Editing a minibinder against a Sciaridae glutathione transferase

The target is a glutathione transferase from Sciaridae: MTMAPKITLYYMPVSPASRSVVLVAKTLNIQLDLREIDISRGEHMTPEFLKLNPQHTLPALDDNGTVIIDSHAINAYLCDKFAPNHSLYPKDLVKRAQINSRLHFDTTLYARIRYLYEPIYEGSSKMPANNITLVTKCWDILEAFLANGNFLCGNELTLADFACICNFYAINSFAPVDRRNHAKLIRWIQRMGEIPHFYKVVDLEESKAHQRYIRYLMETNSTF

The starting binder has 82 residues: SEAERQAEAFAEKYGLDEKQYRMALDAYRLIHRNIERVARESGLPATLKKSKIEFFEGKAVLQLALRSGGTERKFNQLIRPS

Modelled complex:
Amino acid sequence: MTMAPKITLYYMPVSPASRSVVLVAKTLNIQLDLREIDISRGEHMTPEFLKLNPQHTLPALDDNGTVIIDSHAINAYLCDKFAPNHSLYPKDLVKRAQINSRLHFDTTLYARIRYLYEPIYEGSSKMPANNITLVTKCWDILEAFLANGNFLCGNELTLADFACICNFYAINSFAPVDRRNHAKLIRWIQRMGEIPHFYKVVDLEESKAHQRYIRYLMETNSTF
Amino acid sequence: SEAERQAEAFAEKYGLDEKQYRMALDAYRLIHRNIERVARESGLPATLKKSKIEFFEGKAVLQLALRSGGTERKFNQLIRPS
């Protein structure tokens, strides 16, 4: 066995963006050198990490000096370099454009999740109902994307599915799906759960623990 | 260091085990770093109004209130065991 160059992923277990990269890598059988960054100890702000990623964001991929940030860009890179014929990110112009469009939608979803969480980290005890509605409107849009197929871009699993499911599990107890309005979305969530090793890779316990922490903060912030 | 003295006093007062002590030390270091950061960002002195360290599910939770130039800023930071 040759010593293949290591591809390093700097990540946080709590980050849905980081989880999506781990999930894609596992699905494609790509070996990653996983390096957890602890922001509570300032590890994202060391001179060496800032040289790698001046934005000090996670996840960040380092492939022998080629640094890629943003989980969507990382996952596209992994597909094109290691599995260029894989249906997760096909070369077909129309299909690829649809996947990219769904990945930009996922960026909007993530921003709306941050709008819910960031005020709590900053001392708020409330999630305004209007901000929760912005997230549940994303569930309405995902439902519409599923109108004509089993997955977000048709009948085959793509990068769009991995990105959106990780964000869903980051917020789902605060912005639940509605059985009557989100029937296709609920079936899609079940279908994603049937992917081999999905729950182990997504680490649903870490996601649940984070949501318990947010609820704890909402309670303790009200009396601080 | 000042953070070490503060963490030692806190650990003695509340009977912390070694893991809790190390998280409390990290919390006091974060208080000092946040005071310095807010002062730099605002261009004005920053003062600590209030802080609280609690333990939640094997982690430490630091709550802070800092004041700089008539503005109060609150932060919550989660500290994992090392």

The site centres on a target helix carrying Arg212, Tyr213, Tyr216 and Leu217, with Phe224 just beyond it and Tyr121 nearby. The binder's three strands cover this surface, while its second helix meets the target loop at Ser40 and Arg41. All structures and binding outcomes here are computed, not measured.

Each step modifies the best design so far. Edited residues belong to the binder, and their contact partners to the target.

Step 1 puts glutamate in place of Lys50, which rests on Phe224, and tyrosine in place of Asn76, which hydrogen-bonds to Ile120, Tyr121 and Asn221. For binding, is this an improvement or a regression?

Prediction: A large regression. Tyr76 keeps its backbone pairing with Tyr121 but loses the side-chain bonds to the target backbone, and Glu50 only grazes Phe224. Either loss could be responsible.

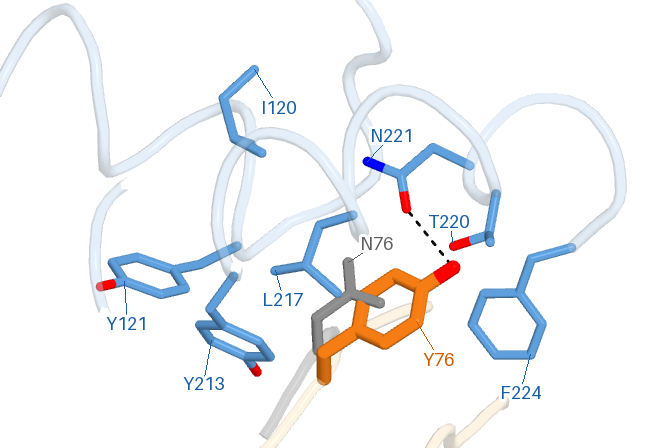
Tyrosine (orange) in place of Asn76 (gray), with target residues including Tyr121 and Asn221 in blue. Each close-up shows one of several predicted models, with close polar atoms joined by dashes; some don't hold up in repeat predictions, and the text doesn't count them.

Step 2 tries serine in place of that same Asn76 and tyrosine in place of Gln77, which grazes Tyr213. Would the design bind any differently?

Prediction: Yes, more strongly, and both edits carry forward. Ser76 holds Tyr121 and Leu217 but releases Ile120 and Asn221. Binder Gln63 gains a hydrogen bond to Thr220, and binder Lys74 reaches Gly123. The smaller serine may let the strands settle closer, though Tyr77 could also contribute.

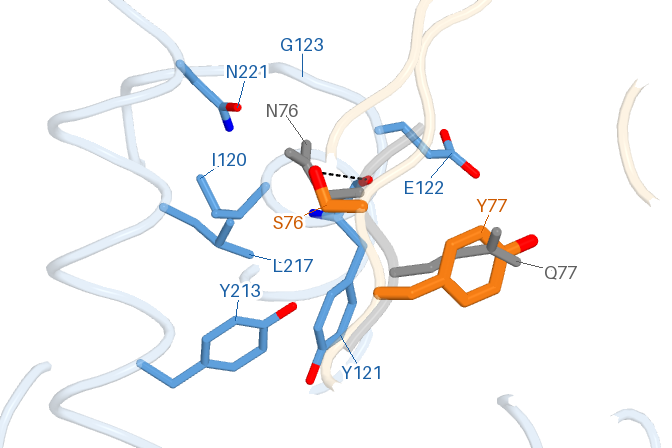
Serine and tyrosine in place of Asn76 and Gln77, near target Tyr121 and Tyr213.

Step 3 puts aspartate in place of Glu57, which forms a salt bridge with Arg212, and glycine in place of Pro81, which has no lasting contact. Is this an upgrade for binding?

Prediction: No, a steep downgrade. Asp57 keeps the bridge but stops packing against Arg212, and binder Ser76 loses its side-chain bond to Tyr121. Shorter reach or a floppier loop might be the cause.

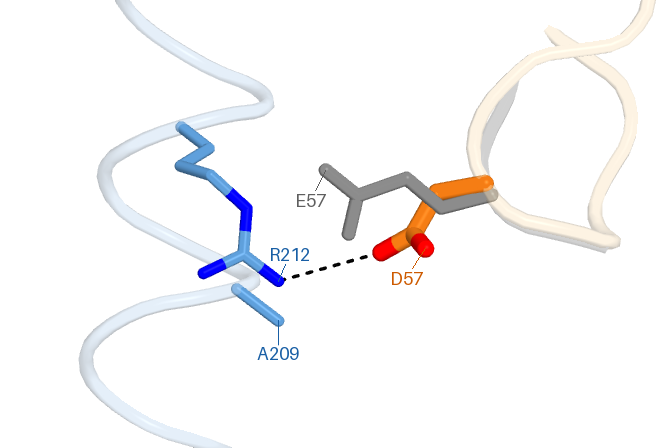
Aspartate in place of Glu57, near target Ala209 and Arg212.

Step 4 brings methionine in place of Leu30, which lies against Ser40, and leucine in place of Tyr77, which skims Tyr213. Does binding strengthen or weaken?

Prediction: Neither; it stays about the same, and the edits are dropped. Both replacements keep the old contacts, suggesting some tolerance here, although binder Lys74 leaves Gly123 and Ser76 loses a bond to Tyr121.

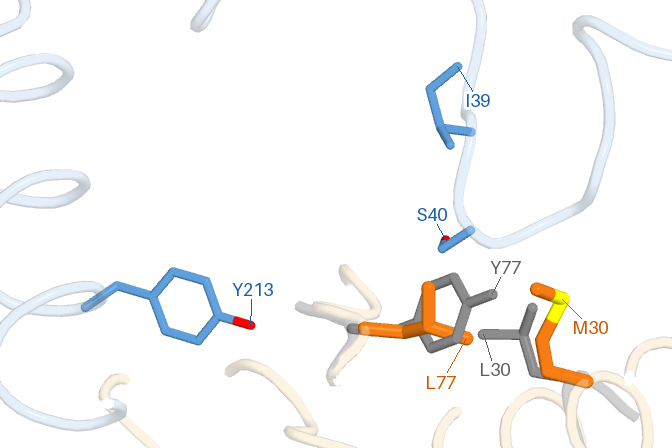
Methionine and leucine in place of Leu30 and Tyr77, near target Ser40 and Tyr213.

Step 5 puts histidine in place of both Glu54, which hydrogen-bonds to Tyr216, and Lys74, which contacts Gly123 and the Phe224 backbone. How would binding shift?

Prediction: Probably very little, so neither edit stays. His54 keeps its hydrogen bond and leans on Tyr216 and Thr220. His74 exchanges its bond for packing against Glu122 and Phe224. The gains and losses may cancel.

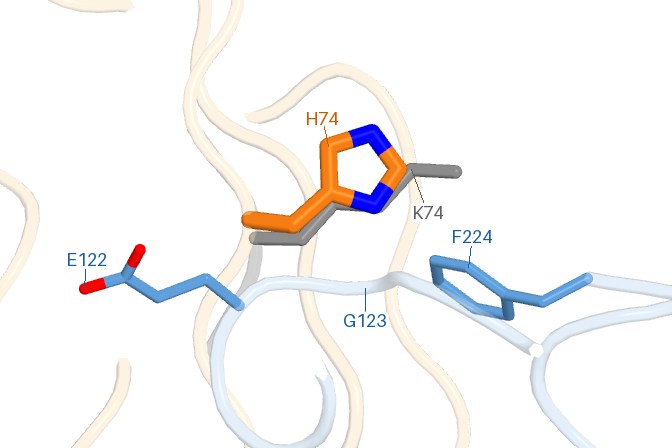
Histidine in place of Lys74, near target Glu122, Gly123 and Phe224.

Step 6 puts valine in place of Ala24 and alanine in place of Ile31, second-helix residues without lasting target contact. Is binding improved or set back?

Prediction: Improved, making this the best design so far. Neither new residue engages the target, so contacts do not explain the gain. A change in the binder's internal packing is one possibility.

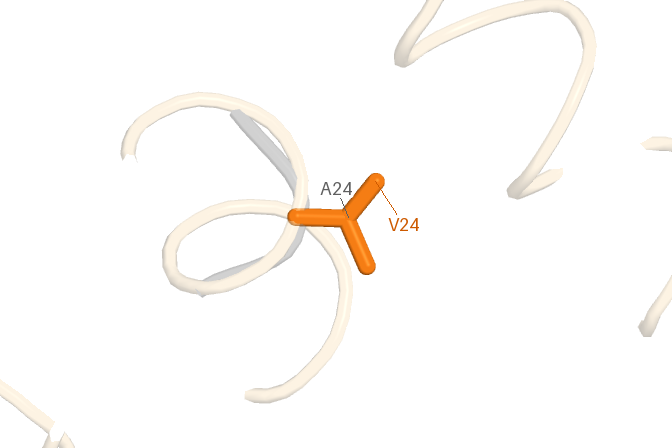
Valine in place of Ala24, with no target residue close enough to show.

Step 7 tries isoleucine in place of Glu54, the partner of Tyr216, and glycine in place of Leu78, which holds Tyr213 through packing and a backbone hydrogen bond. Would the target be bound any differently?

Prediction: Yes, far more weakly. Ile54 touches Tyr216 without the hydrogen bond, while Gly78 keeps only its backbone bond. Glycine has no side chain to cover the ring and may also loosen the strand, though both edits could matter.

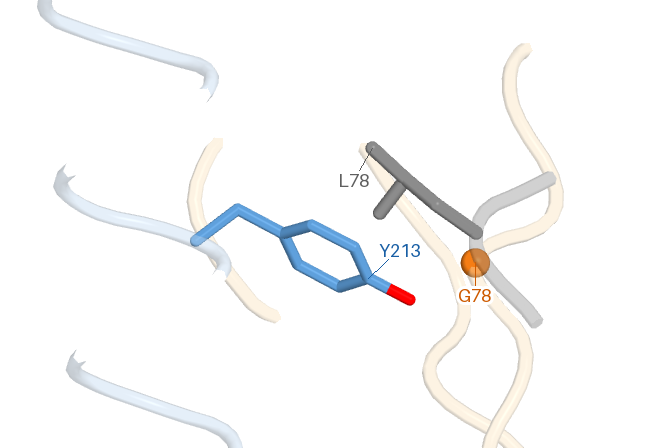
Glycine in place of Leu78, beside target Tyr213.

Step 8 puts asparagine in place of Ser76, which contacts Tyr121 and Leu217, and glutamate in place of Tyr77, at the fringe of Tyr213. Does binding get an upgrade?

Prediction: No, a severe downgrade. No reliable bound arrangement emerges, leaving no contacts to interpret. Since the starting design accommodates Asn76, suspicion falls on Glu77 or the combination.

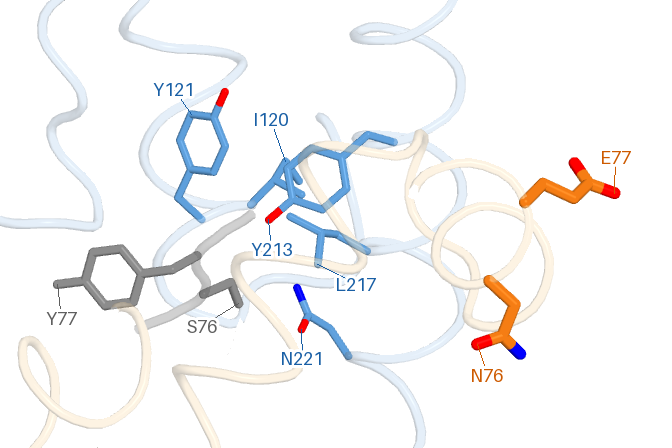
Asparagine and glutamate in place of Ser76 and Tyr77, overlaid on the earlier pose near target Tyr121 and Tyr213.

Step 9 brings isoleucine in place of Phe56, which spans Arg212, Tyr213 and Tyr216, and valine in place of Ala65, which brushes Phe224. Should binding strengthen or weaken?

Prediction: It weakens greatly, and the binder cannot be placed with confidence. Isoleucine, branched close to the backbone, may fit this aromatic patch poorly, but the added bulk of Val65 could also interfere.

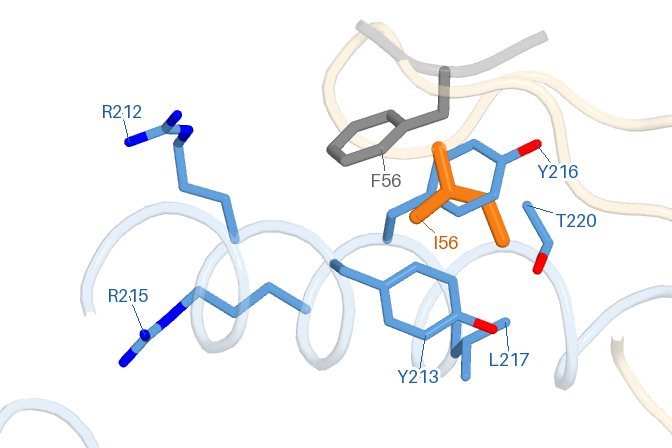
Isoleucine in place of Phe56, overlaid on the earlier pose near target Arg212, Tyr213 and Tyr216.

Step 10 puts glutamate in place of Ser76, paired with Tyr121, and phenylalanine in place of Leu78, seated on Tyr213. How would binding respond?

Prediction: It would likely weaken sharply. The modelled complex is too uncertain to read. Both side chains grow and one gains a charge, which may be too much for a strand running so close to the target.

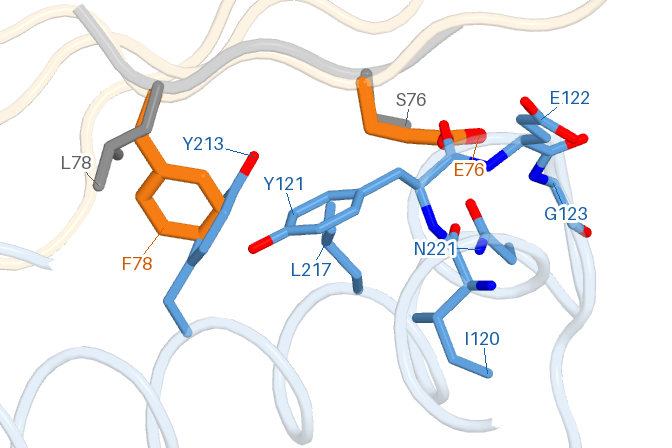
Glutamate and phenylalanine in place of Ser76 and Leu78, overlaid on the earlier pose near target Tyr121 and Tyr213.

Step 11 tries phenylalanine in place of Leu30, against Ser40, and alanine in place of Leu78, against Tyr213. Is that an improvement or a regression in binding?

Prediction: A regression. Ala78 still contacts Tyr213, but Phe30 hardly meets Ser40, and binder Arg33, Gln63 and Ser76 each lose a hydrogen bond. The bulky ring may displace the helix, or alanine may cover Tyr213 less fully.

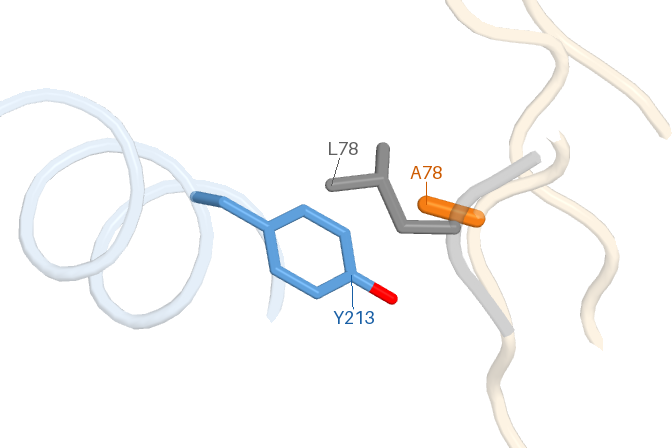
Alanine in place of Leu78, beside target Tyr213.

Step 12 puts alanine in place of Glu57, the charge partner of Arg212, and asparagine in place of Leu78, on Tyr213. Would this variant bind any differently?

Prediction: Yes, much more weakly, with no dependable placement on the target. Alanine cannot form a salt bridge, and polar asparagine is probably a poor substitute for leucine against an aromatic ring.

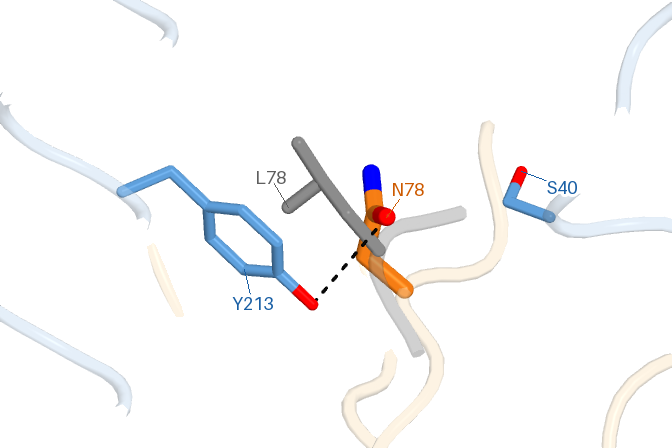
Asparagine in place of Leu78, near target Ser40 and Tyr213.

Step 13 brings aspartate in place of Ser51, which skims Phe224, and leucine in place of Phe56, which covers Arg212, Tyr213 and Tyr216. Is this a binding upgrade?

Prediction: No, a sideways move, and it is not kept. Leu56 loses Arg212 but holds both tyrosines, while Asp51 stays peripheral. Binder Gln63 reaches Leu217, and the Tyr77 backbone bonds to Tyr213. Position 56 apparently can manage without a ring.

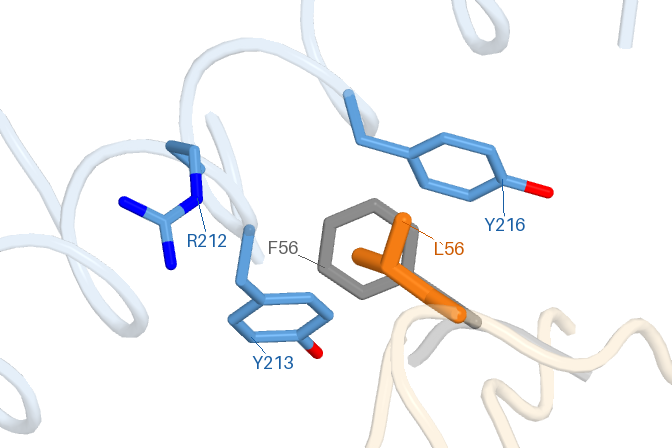
Leucine in place of Phe56, near target Arg212, Tyr213 and Tyr216.

Step 14 puts glutamine in place of Ser51, beside Phe224, and isoleucine in place of Leu78, on Tyr213. Is binding expected to strengthen or weaken?

Prediction: To weaken. Both positions keep their contacts, but binder Ser76 loses its side-chain bond to Tyr121. That bond also disappears harmlessly in step 4, so it is an incomplete explanation. Isoleucine's shape may suit Tyr213 less well.

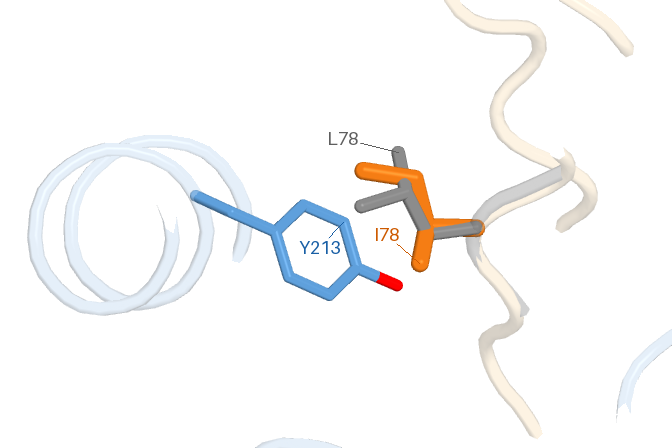
Isoleucine in place of Leu78, beside target Tyr213.

Step 15 tries phenylalanine in place of Leu64, which grazes Phe224, and methionine in place of Arg80, which forms a salt bridge with Glu36 and a backbone bond with Arg41. How would binding shift?

Prediction: It would likely weaken. Met80 has no lasting contact, binder Asp26 stops packing against Arg41, and Phe64 remains marginal. Losing the charged anchor seems the likelier cause, though it is not tested alone.

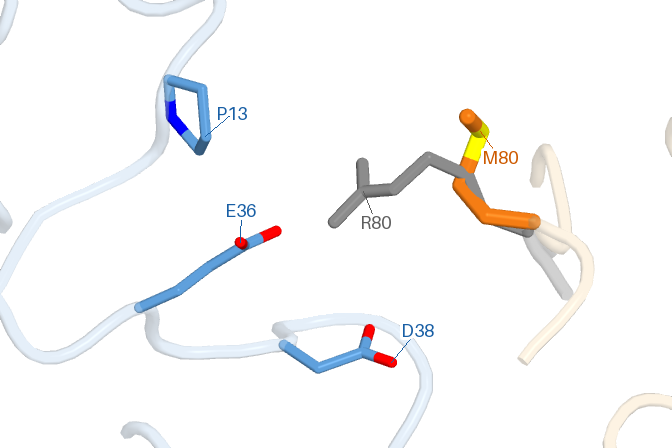
Methionine in place of Arg80, near target Pro13, Glu36 and Asp38.

Step 16 puts methionine in place of Arg33, which bonds to the Ser40 backbone and rests on Arg41, and asparagine in place of Ser76, paired with Tyr121. Does binding improve or regress?

Prediction: It regresses. Asn76 regains bonds to Ile120 and Asn221, but Met33 merely brushes Gly42, and binder Gln63 loses Thr220. The restored bonds seem unable to offset these losses.

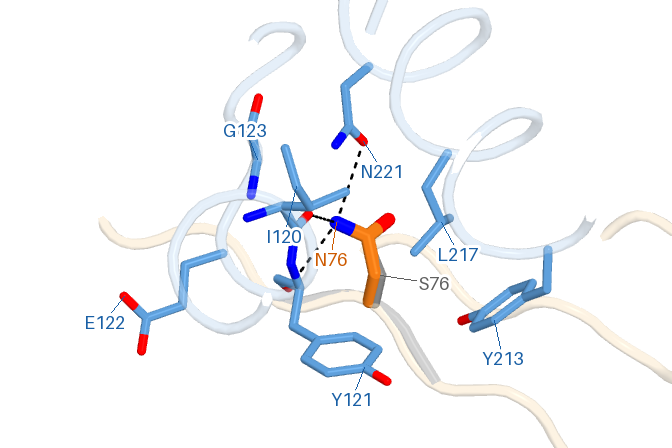
Asparagine in place of Ser76, near target Ile120, Tyr121 and Asn221.

Step 17 brings tyrosine in place of Lys52, which lies against Phe224, and methionine in place of Lys74, which touches Gly123 and bonds to the Phe224 backbone. Would binding be any different?

Prediction: Yes, far weaker, with no trustworthy bound structure. Phe224 ends the modelled target chain, so removing two positive charges near its terminal carboxylate may hurt. Histidine is tolerated at 74 in step 5, which points toward Tyr52, methionine specifically, or the pair.

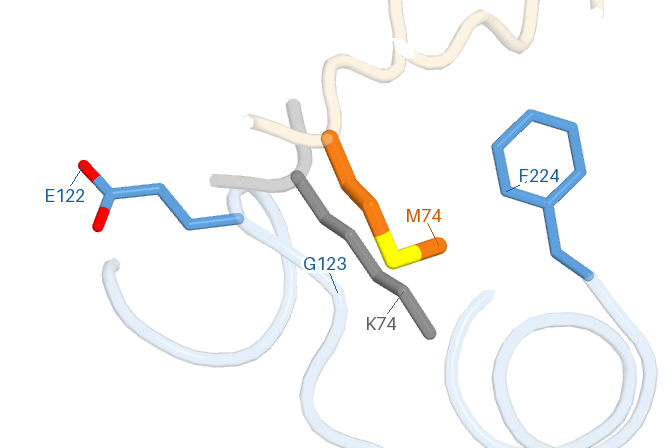
Methionine in place of Lys74, near target Glu122, Gly123 and Phe224.

The best design overall comes from step 6 and is predicted to bind far better than the start, with a confidently modelled interface. It carries valine in place of Ala24, alanine in place of Ile31, serine in place of Asn76 and tyrosine in place of Gln77.

Its sequence is: SEAERQAEAFAEKYGLDEKQYRMVLDAYRLAHRNIERVARESGLPATLKKSKIEFFEGKAVLQLALRSGGTERKFSYLIRPS

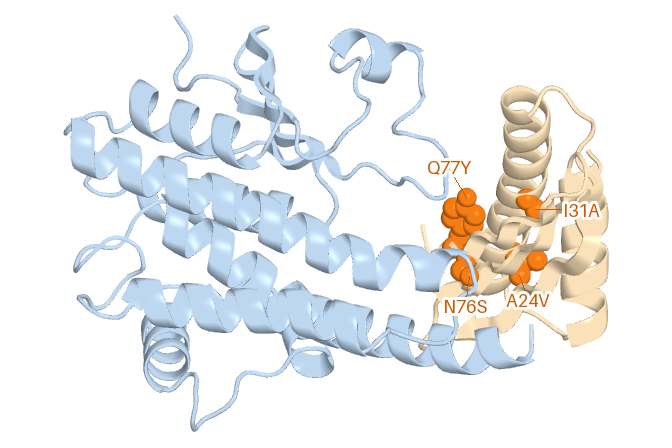
The final complex, with the target pale blue, the binder pale orange and side chains that differ from the start as orange spheres.

Because edits come in pairs, lessons about single positions are inferences. The predictions favor hydrophobic cover for target Tyr213 and Tyr216, supplied by binder Phe56, Val61 and Leu78. Leucine appears acceptable at 56, whereas every variant replacing Leu78 fares worse. Beside target Tyr121, they favor backbone pairing and a small polar residue such as serine at binder position 76.

Around that core, the favored binder matches charges: Glu57 with target Arg212, Arg80 with target Glu36, and Asp26 with target Arg41. It also keeps hydrogen-bonding side chains at 33, 54 and 63, and lysines around target Phe224. The predictions argue against bulky residues at 76, isoleucine at 56, a shorter side chain at 57, glutamate at 77, and removing the arginines at 33 or 80.